The target was a PemK/MazF family toxin from a type II toxin-antitoxin system of Silvanigrellales. Its sequence was: MKQWEIWKMNLDMDMESQTEIQMSEENFDFNYCIIITGQSFLDAFHAPTILPISTNFRESYSVVSIEESKSVGLFCESFIICDQILTVQKDVFIKKIGIVPEHLRSKIQNKIFNYLNE

The site lay almost entirely on loops, which presented acidic and aromatic side chains alongside exposed backbone. The starting design, an 80-residue helical minibinder, had the sequence: SVLVELARMTEAELLELIAILSQDPEFDRRIQRSKKAISESGASREEELQALKIVIRQWMQISAEGLRKAQEFVARKENQ

In silico complex, binder last:
């Protein structure tokens, strides 16, 4: 597990779950996340801190959009929710799907910093 | 609701709706970008259909005309 990786999470309802509810409820759209924990802490087996990714269109001061691509592992425009800072158990991670492009990393860090500081 | 019917659409219905919405060049661009990412990743057909449904949902969130066309499409299918 590396900082800036994109992972599918176990918080996702499986493919057989109520898709009607999932399509209508933003909370059930958090199937993916980015790892933001620094590498030295991940190497020391700290629980990872993540930001969720949503596929619902969202514009706010604390959101960074990310385009779909092979390297990202996403299939549609998605939104990194930088004010939903979560520390999770390692067993929620299903698989790595990609990595955050280098050009977005400073923007994400700035969104987190600005959310936490006035 | 249109979101309920979108989730339930068969592949044939989905492709028909995409054809209707693709008259808008911006929607066509969004669909083509999604298809390119899917193709390059080797995703399954099921993953492709899910991604295309998400692109349509996003389109309905930003385009009033897109929403109206999707609602009209669903209304026609419910009558048959």
């Amino acid at each position: 597990m590396k900082q800036w990786e994109i992972w599918k999470m176990n918080l996702d309802m499986d493919m057989e779950s109520q898709t009607e509810i999932q399509m209508s409820e933003e909370n059930f759209d958090f199937n993916y996340c980015i790892i933001i924990t620094g590498q030295s802490f991940l190497d020391a087996f700290h629980a990872p801190t993540i930001l969720p990714i949503s596929t619902n269109f969202r514009e706010s001061y604390s959101v960074v959009s990310i385009e779909e691509s092979k390297s990202v592992g996403l299939f549609c425009e998605s939104f990194i929710i930088c004010d939903q800072i979560l520390t999770v158990q390692k067993d929620v991670f299903i698989k790595k799907i990609g990595i955050v492009p280098e050009h977005l990393r400073s923007k994400i860090q700035n969104k987190i910093f600005n959310y936490l500081n006035e | 609701s249109v979101l309920v019917e979108l989730a339930r659409m068969t592949e044939a219905e989905l492709l028909e709706l995409i054809a209707i919405l693709s008259q808008d060049p911006e929607f066509d661009r969004r669909i083509q970008r999604s298809k390119k990412a899917i193709s390059e990743s080797g995703a399954s057909r099921e993953e492709e259909l899910q991604a295309l449904k998400i692109v349509i949902r996003q389109w309905m969130q930003i385009s009033a005309e897109g929403l109206r066309k999707a609602q009209e499409f669903v209304a026609r299918k419910e009558n048959q």

Helix 3 of the binder lay along the target loop from E67 to E77, while helix 4 reached the target's T55, N56 and F57. All structures and changes in binding were computed, and none was checked by experiment. Each new design was made from the best one so far, the incumbent, and compared with it.

The first design combined S34A and I38A in helix 3. The binder's S34 had hydrogen-bonded to the backbone of target F75, and I38 had rested against the same residue. In predicted standing, the pair roughly matched the incumbent, which was retained. A34 only grazed target E68 and F75, A38 still met F75, and the binder's E40 left target K70. Neither the hydroxyl nor the larger side chain seemed essential in this setting.

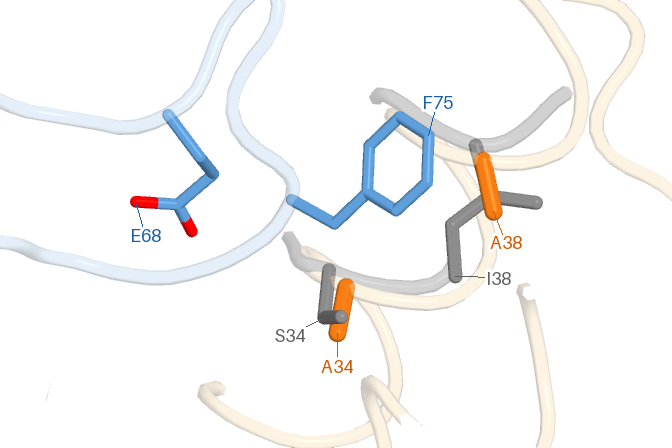
S34A and I38A beside target E68 and F75, with old side chains in gray, new ones in orange and target residues in blue. The close-ups each come from a single predicted structure, whose polar contacts are dashed; the description keeps to bonds found in a majority of the models.

The next design paired V4I, at a helix 1 position without steady target contact, with I38L, which altered the residue against target F75. The computed verdict was a probable wash. I4 stayed free and L38 kept the contact with F75, although the salt bridge from binder R57 to target D29 was lost. One aliphatic side chain apparently served as well as another beside the ring.

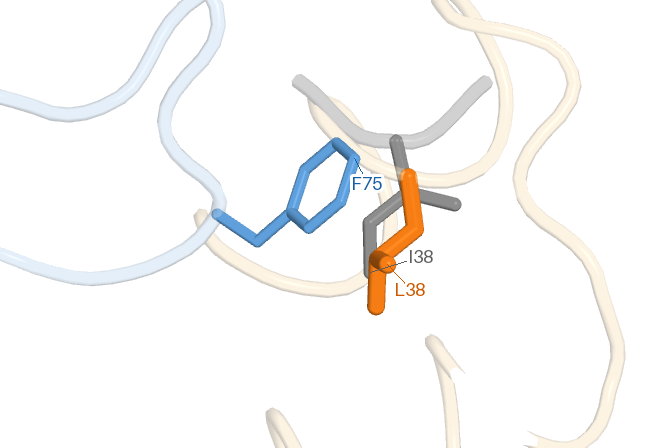
I38L beside target F75.

I38Y placed an aromatic residue at that same contact with target F75, and came with E46F at a helix 4 position clear of the target. In silico, the pair was expected to lower affinity sharply. Y38 still lay against F75 and F46 found no partner, so the contacts did not explain the loss, and neither substitution could be singled out.

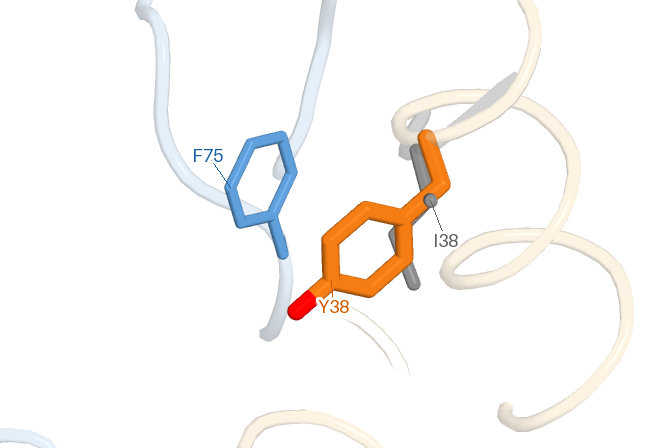
I38Y beside target F75.

E46D changed the free helix 4 position again, together with I54L, where isoleucine had leaned on target T55 and C76. With both in place, the modelled binder plausibly bound about as well as before. L54 kept both neighbours, as might be expected of an isomer, and D46 had none. Binder R33 gained packing against target E67, while binder R57 lost its salt bridge to target D29.

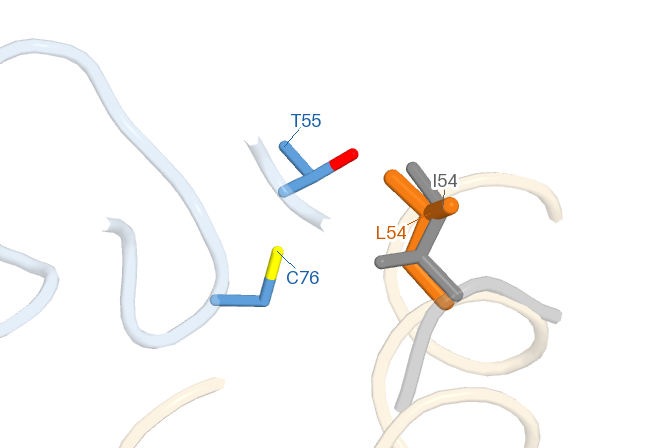
I54L with target T55 and C76.

E40R reversed the charge of a residue lying against target K70, and A51Q enlarged one lying against target F75. This design was predicted to underperform the incumbent by a wide margin, and it could not be placed reliably on the target. Arginine may have been repelled by the lysine, or glutamine may have lacked room beside the ring.

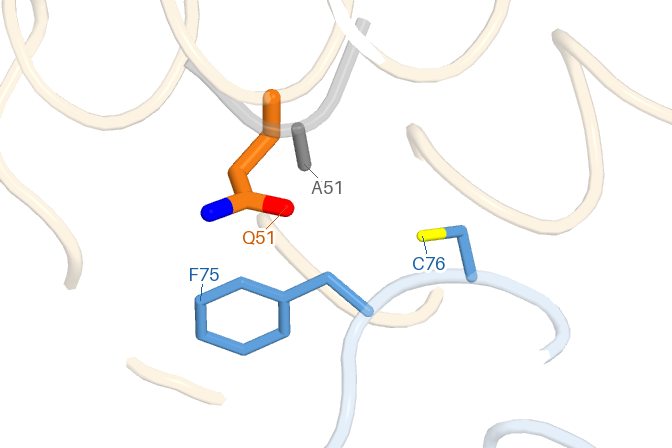
A51Q with target F75 and C76.

V4K put a positive charge on helix 1, where valine had made no lasting contact. The prediction was probably no change in binding. Lysine likewise found no steady partner, despite the target's many acidic residues.

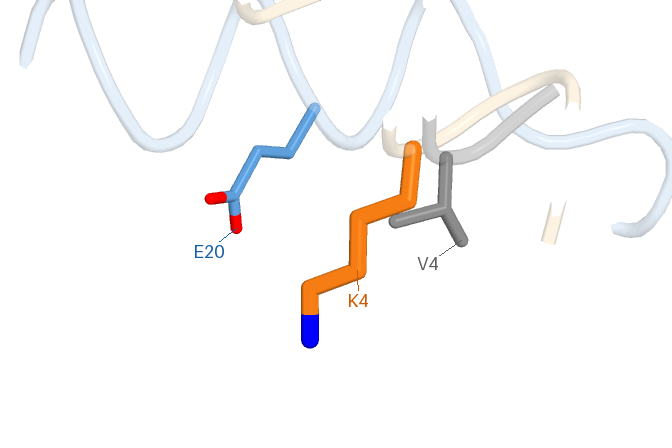
V4K with target E20.

V4L replaced the same unengaged valine with a longer hydrophobic residue. By computation, affinity was expected to stay about level. Leucine just brushed target S24, presumably too lightly to matter.

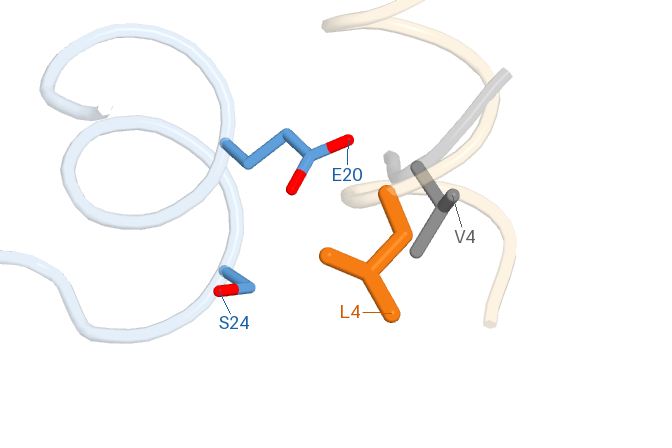
V4L with target E20 and S24.

A37E and Q58Y altered both interface helices. A37 had sat against target E68 and F75, and Q58 had hydrogen-bonded to the backbone of target T55 and E77. So modified, the binder was predicted to bind far worse, and no dependable arrangement of the complex emerged. A carboxylate next to target E68 and a bulky ring in place of a backbone-binding amide were both credible causes.

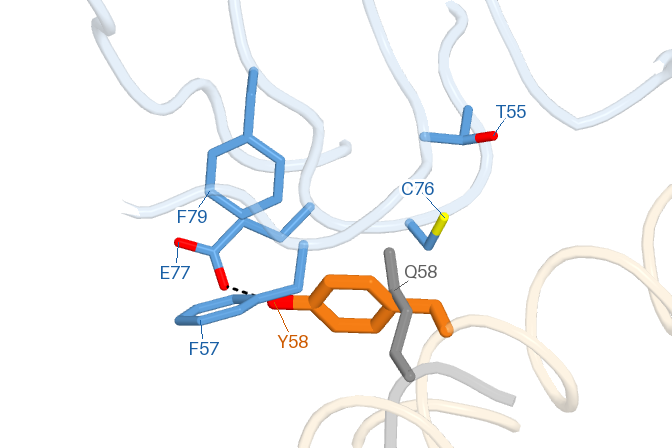
Q58Y among target T55, F57, C76, E77 and F79.

S34N changed the serine bonded to the backbone of target F75, while A37I enlarged the alanine against target E68 and F75. The design stood about level with the incumbent in the predictions. N34 preserved the hydrogen bond, I37 additionally reached target S69, and the binder shifted so that helix 1 met target E26. Losses may have offset these gains: binder R30 and R57 gave up their salt bridges to target E77 and D29, and binder S41 left F75.

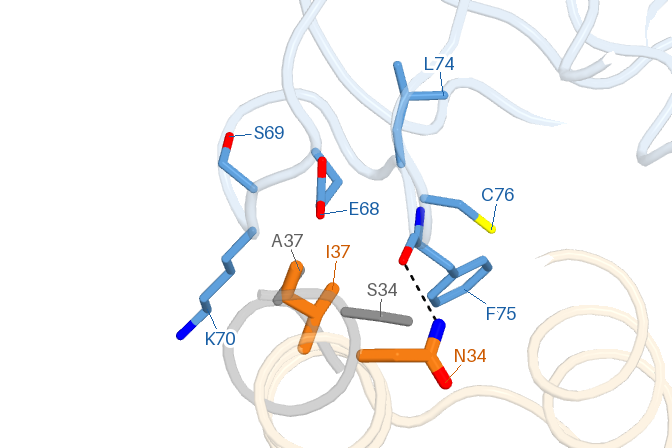
A37I and S34N with target E68, S69, K70, L74, F75 and C76.

V55Y introduced a large ring in helix 4, where valine had only skimmed target C76. The calculation indicated a probable severe impairment, and gave no trustworthy bound position. The valine's light contact apparently did not mean there was space for tyrosine. The starting design remained the incumbent.

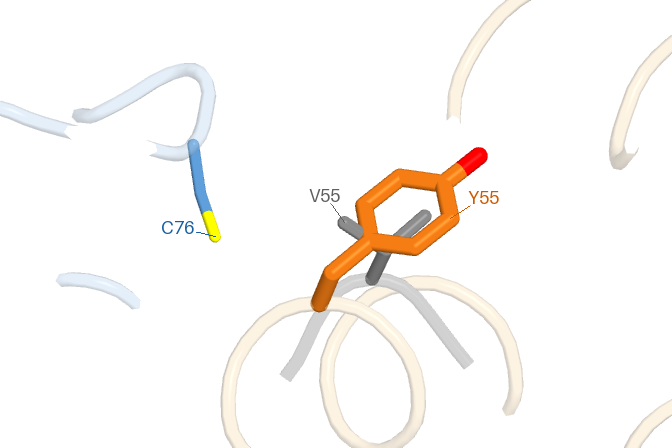
V55Y beside target C76.

E5R in helix 1 and Q50F in helix 4 replaced two residues that had no steady hold on the target. In silico, they were expected to raise affinity, and the design became the incumbent. R5 remained unengaged, but F50 settled against target F28, D29 and F30, and the start of helix 1 met target E26. Binder I54 lost target C76, and binder R57 its salt bridge to D29. The new aromatic packing was the likelier source of the gain, although a longer-range effect of the charge reversal could not be excluded.

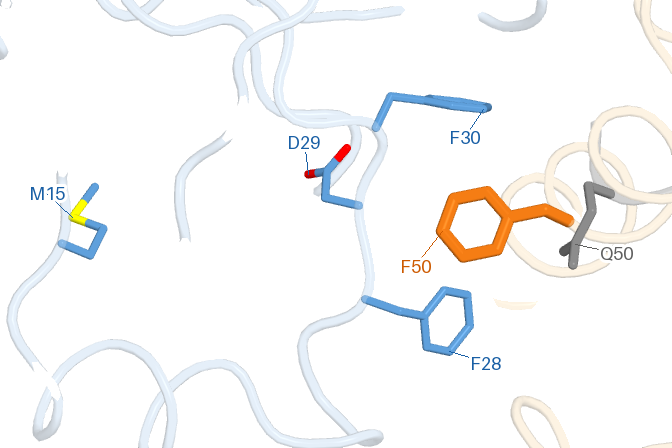
Q50F with target M15, F28, D29 and F30.

On that background, S34T added a methyl group to the residue bonded to the backbone of target F75, and S39A changed a serine without a target partner. With these in place, the modelled binder plausibly bound better, and both were carried forward. T34 kept the hydrogen bond and also packed against F75, while binder Q58 lost contact with target C76. A39 stayed off the target, but alanine favors helices and may have contributed by steadying helix 3.

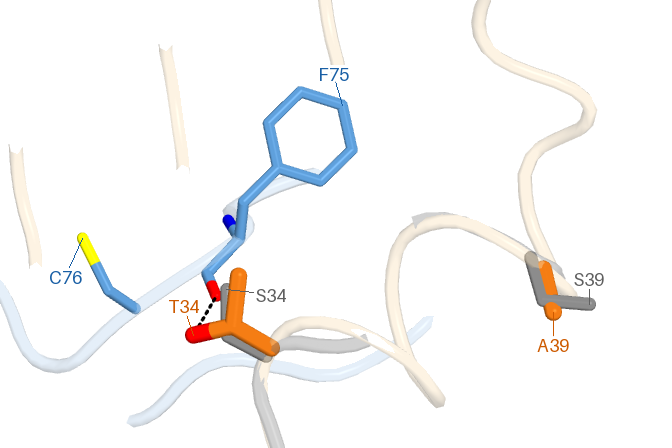
S34T and S39A with target F75 and C76.

R33H removed the helix 3 arginine that formed salt bridges with target E67 and E68. Its predicted standing fell far below the incumbent's, and the binder's placement became uncertain. Histidine, shorter and mostly uncharged at neutral pH, probably could not engage the pair of carboxylates.

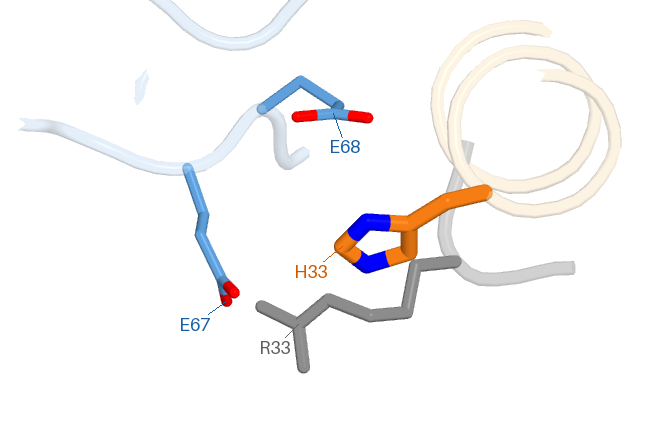
R33H with target E67 and E68.

R30K replaced the arginine paired with target E77, and T34A removed the threonine that bonded to and packed against target F75. A large impairment was computed as probable, with no well-defined complex. Alanine at position 34 had been tolerated in the first design, which cast some suspicion on the lysine, but the background differed and the two effects were not separated.

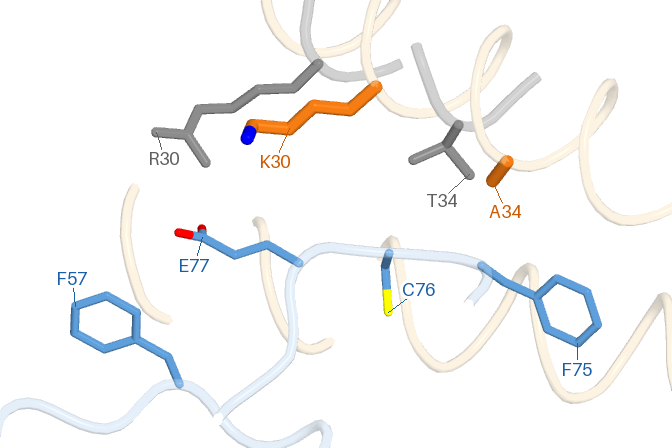
T34A and R30K with target F57, F75, C76 and E77.

S41Q lengthened a helix 3 residue that by then made only glancing contact with target F75. The substitution was predicted to raise affinity, and it passed into the incumbent. Q41 hydrogen-bonded to the backbone of target S69, G73 and L74 and lay against G73 and F75. Glutamine seemed to have both the reach and the polar groups to satisfy this loop. Elsewhere, binder E47 gained a salt bridge to target K95, and binder L3 and R57 gained packing against target E25 and N56, respectively.

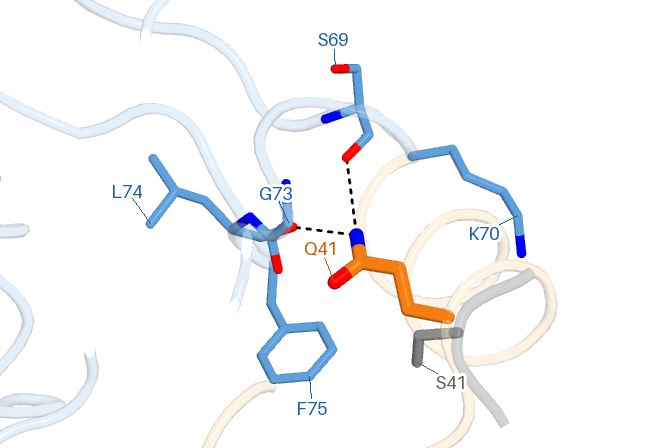
S41Q with target S69, K70, G73, L74 and F75.

Q41L exchanged that loop-binding amide for a hydrocarbon, and F50Q withdrew the ring from target F28, D29 and F30. Carrying both, the binder plausibly bound worse in the model. L41 touched target K70, G73 and F75 but made no hydrogen bonds, Q50 scarcely reached F28, and the salt bridge to target K95 disappeared. Either substitution could have accounted for the decline, which some new packing elsewhere did not prevent.

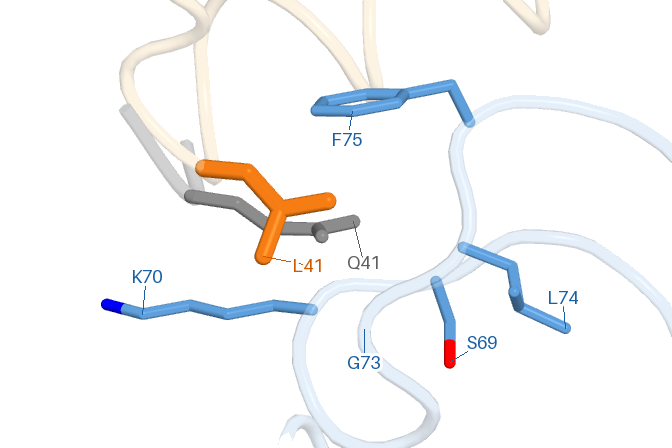
Q41L with target S69, K70, G73, L74 and F75.

Q61I replaced a helix 4 glutamine that hydrogen-bonded to target E25 and N56 and to the backbone of target F57. The design was predicted to trail the incumbent badly. I61 made no steady contact, and helix 1 lost packing against target E25 and F28. The amide probably anchored this part of the interface in a way that a branched, nonpolar side chain could not.

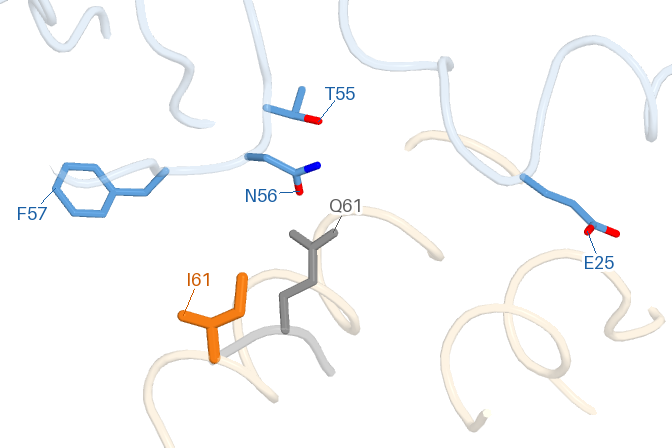
Q61I with target E25, T55, N56 and F57.

Q41N shortened the amide bound to the backbone of target S69, G73 and L74. It came with R57L, which removed an arginine hydrogen-bonded to target T55 and N56 and to the backbone of E25, F28 and T55. The computed result was a probable heavy loss of binding. N41 kept its bonds to S69 and L74 but not G73, whereas L57 retained only packing against F28. Loss of the arginine's network seemed the larger injury, though it was not tested alone.

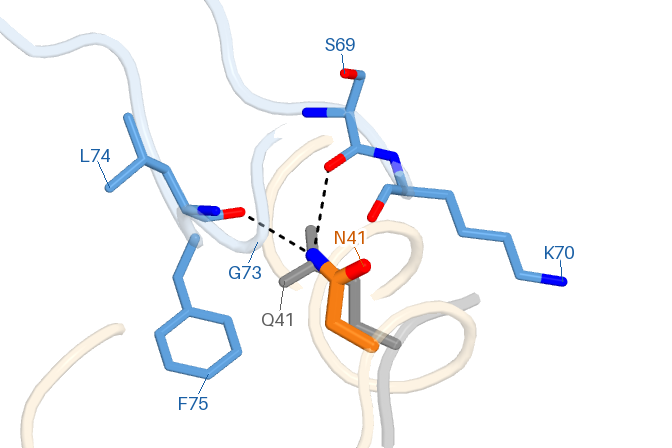
Q41N with target S69, K70, G73, L74 and F75.

R30N changed a helix 3 arginine that, in the incumbent, only lightly touched target F57 and E77. In silico, it was expected to lower affinity greatly. N30 had no steady partner, the binder shifted, and helix 1 lost packing against target E25 and F28. The arginine's slight contacts hardly explained so large an effect. Since the design containing R30K had also fared poorly, the reach or shape of arginine may have mattered as well as its charge.

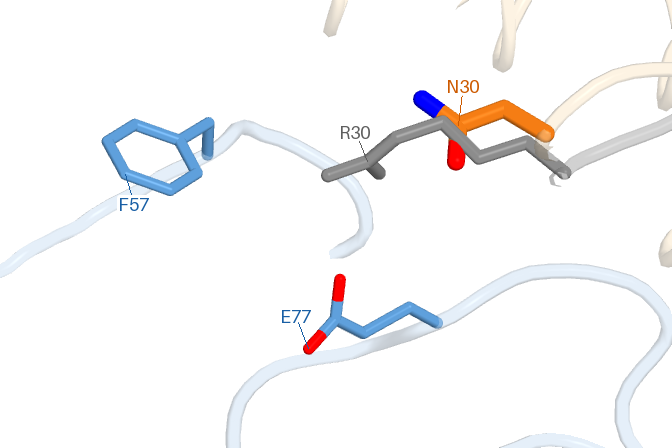
R30N with target F57 and E77.

The best design overall was the one completed by S41Q, which also carried E5R, S34T, S39A and Q50F. It was predicted to bind far better than the starting design, through a confidently modelled interface. Its sequence was: SVLVRLARMTEAELLELIAILSQDPEFDRRIQRTKKAIAEQGASREEELFALKIVIRQWMQISAEGLRKAQEFVARKENQ

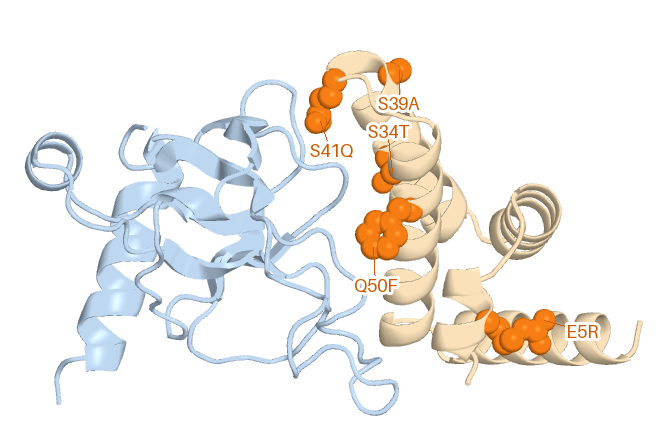
The whole final complex, with the target in pale blue, the binder in pale orange and side chains that differ from the start as orange spheres.

Taken together, the predictions favored a binder that covered two aromatic patches on the target and hydrogen-bonded to the loops around them. Target F75 was enclosed by small or aliphatic binder residues at positions 37, 38, 43 and 51, with threonine at 34 and glutamine at 41 combining packing with bonds to the backbone. The patch at target F28 and F30 suited phenylalanine at binder position 50, supported by I54 and helix 1. The binder's R57, Q58 and Q61 supplied the polar network around target T55 to F57, and arginines at binder positions 33 and 30 were favored near target E67, E68 and E77.

Binder position 4 was indifferent to the residues tried, and leucine was tolerated at 38 and 54. The predictions argued against replacing the binder's R30, R33 or Q61 and against tyrosine at 55. Less certainly, because these substitutions came in pairs, they also disfavored giving up Q41, F50, R57 or Q58, and placing bulkier or acidic side chains at positions 37, 38 and 51 around target F75, where isoleucine at 37 was the tolerated exception.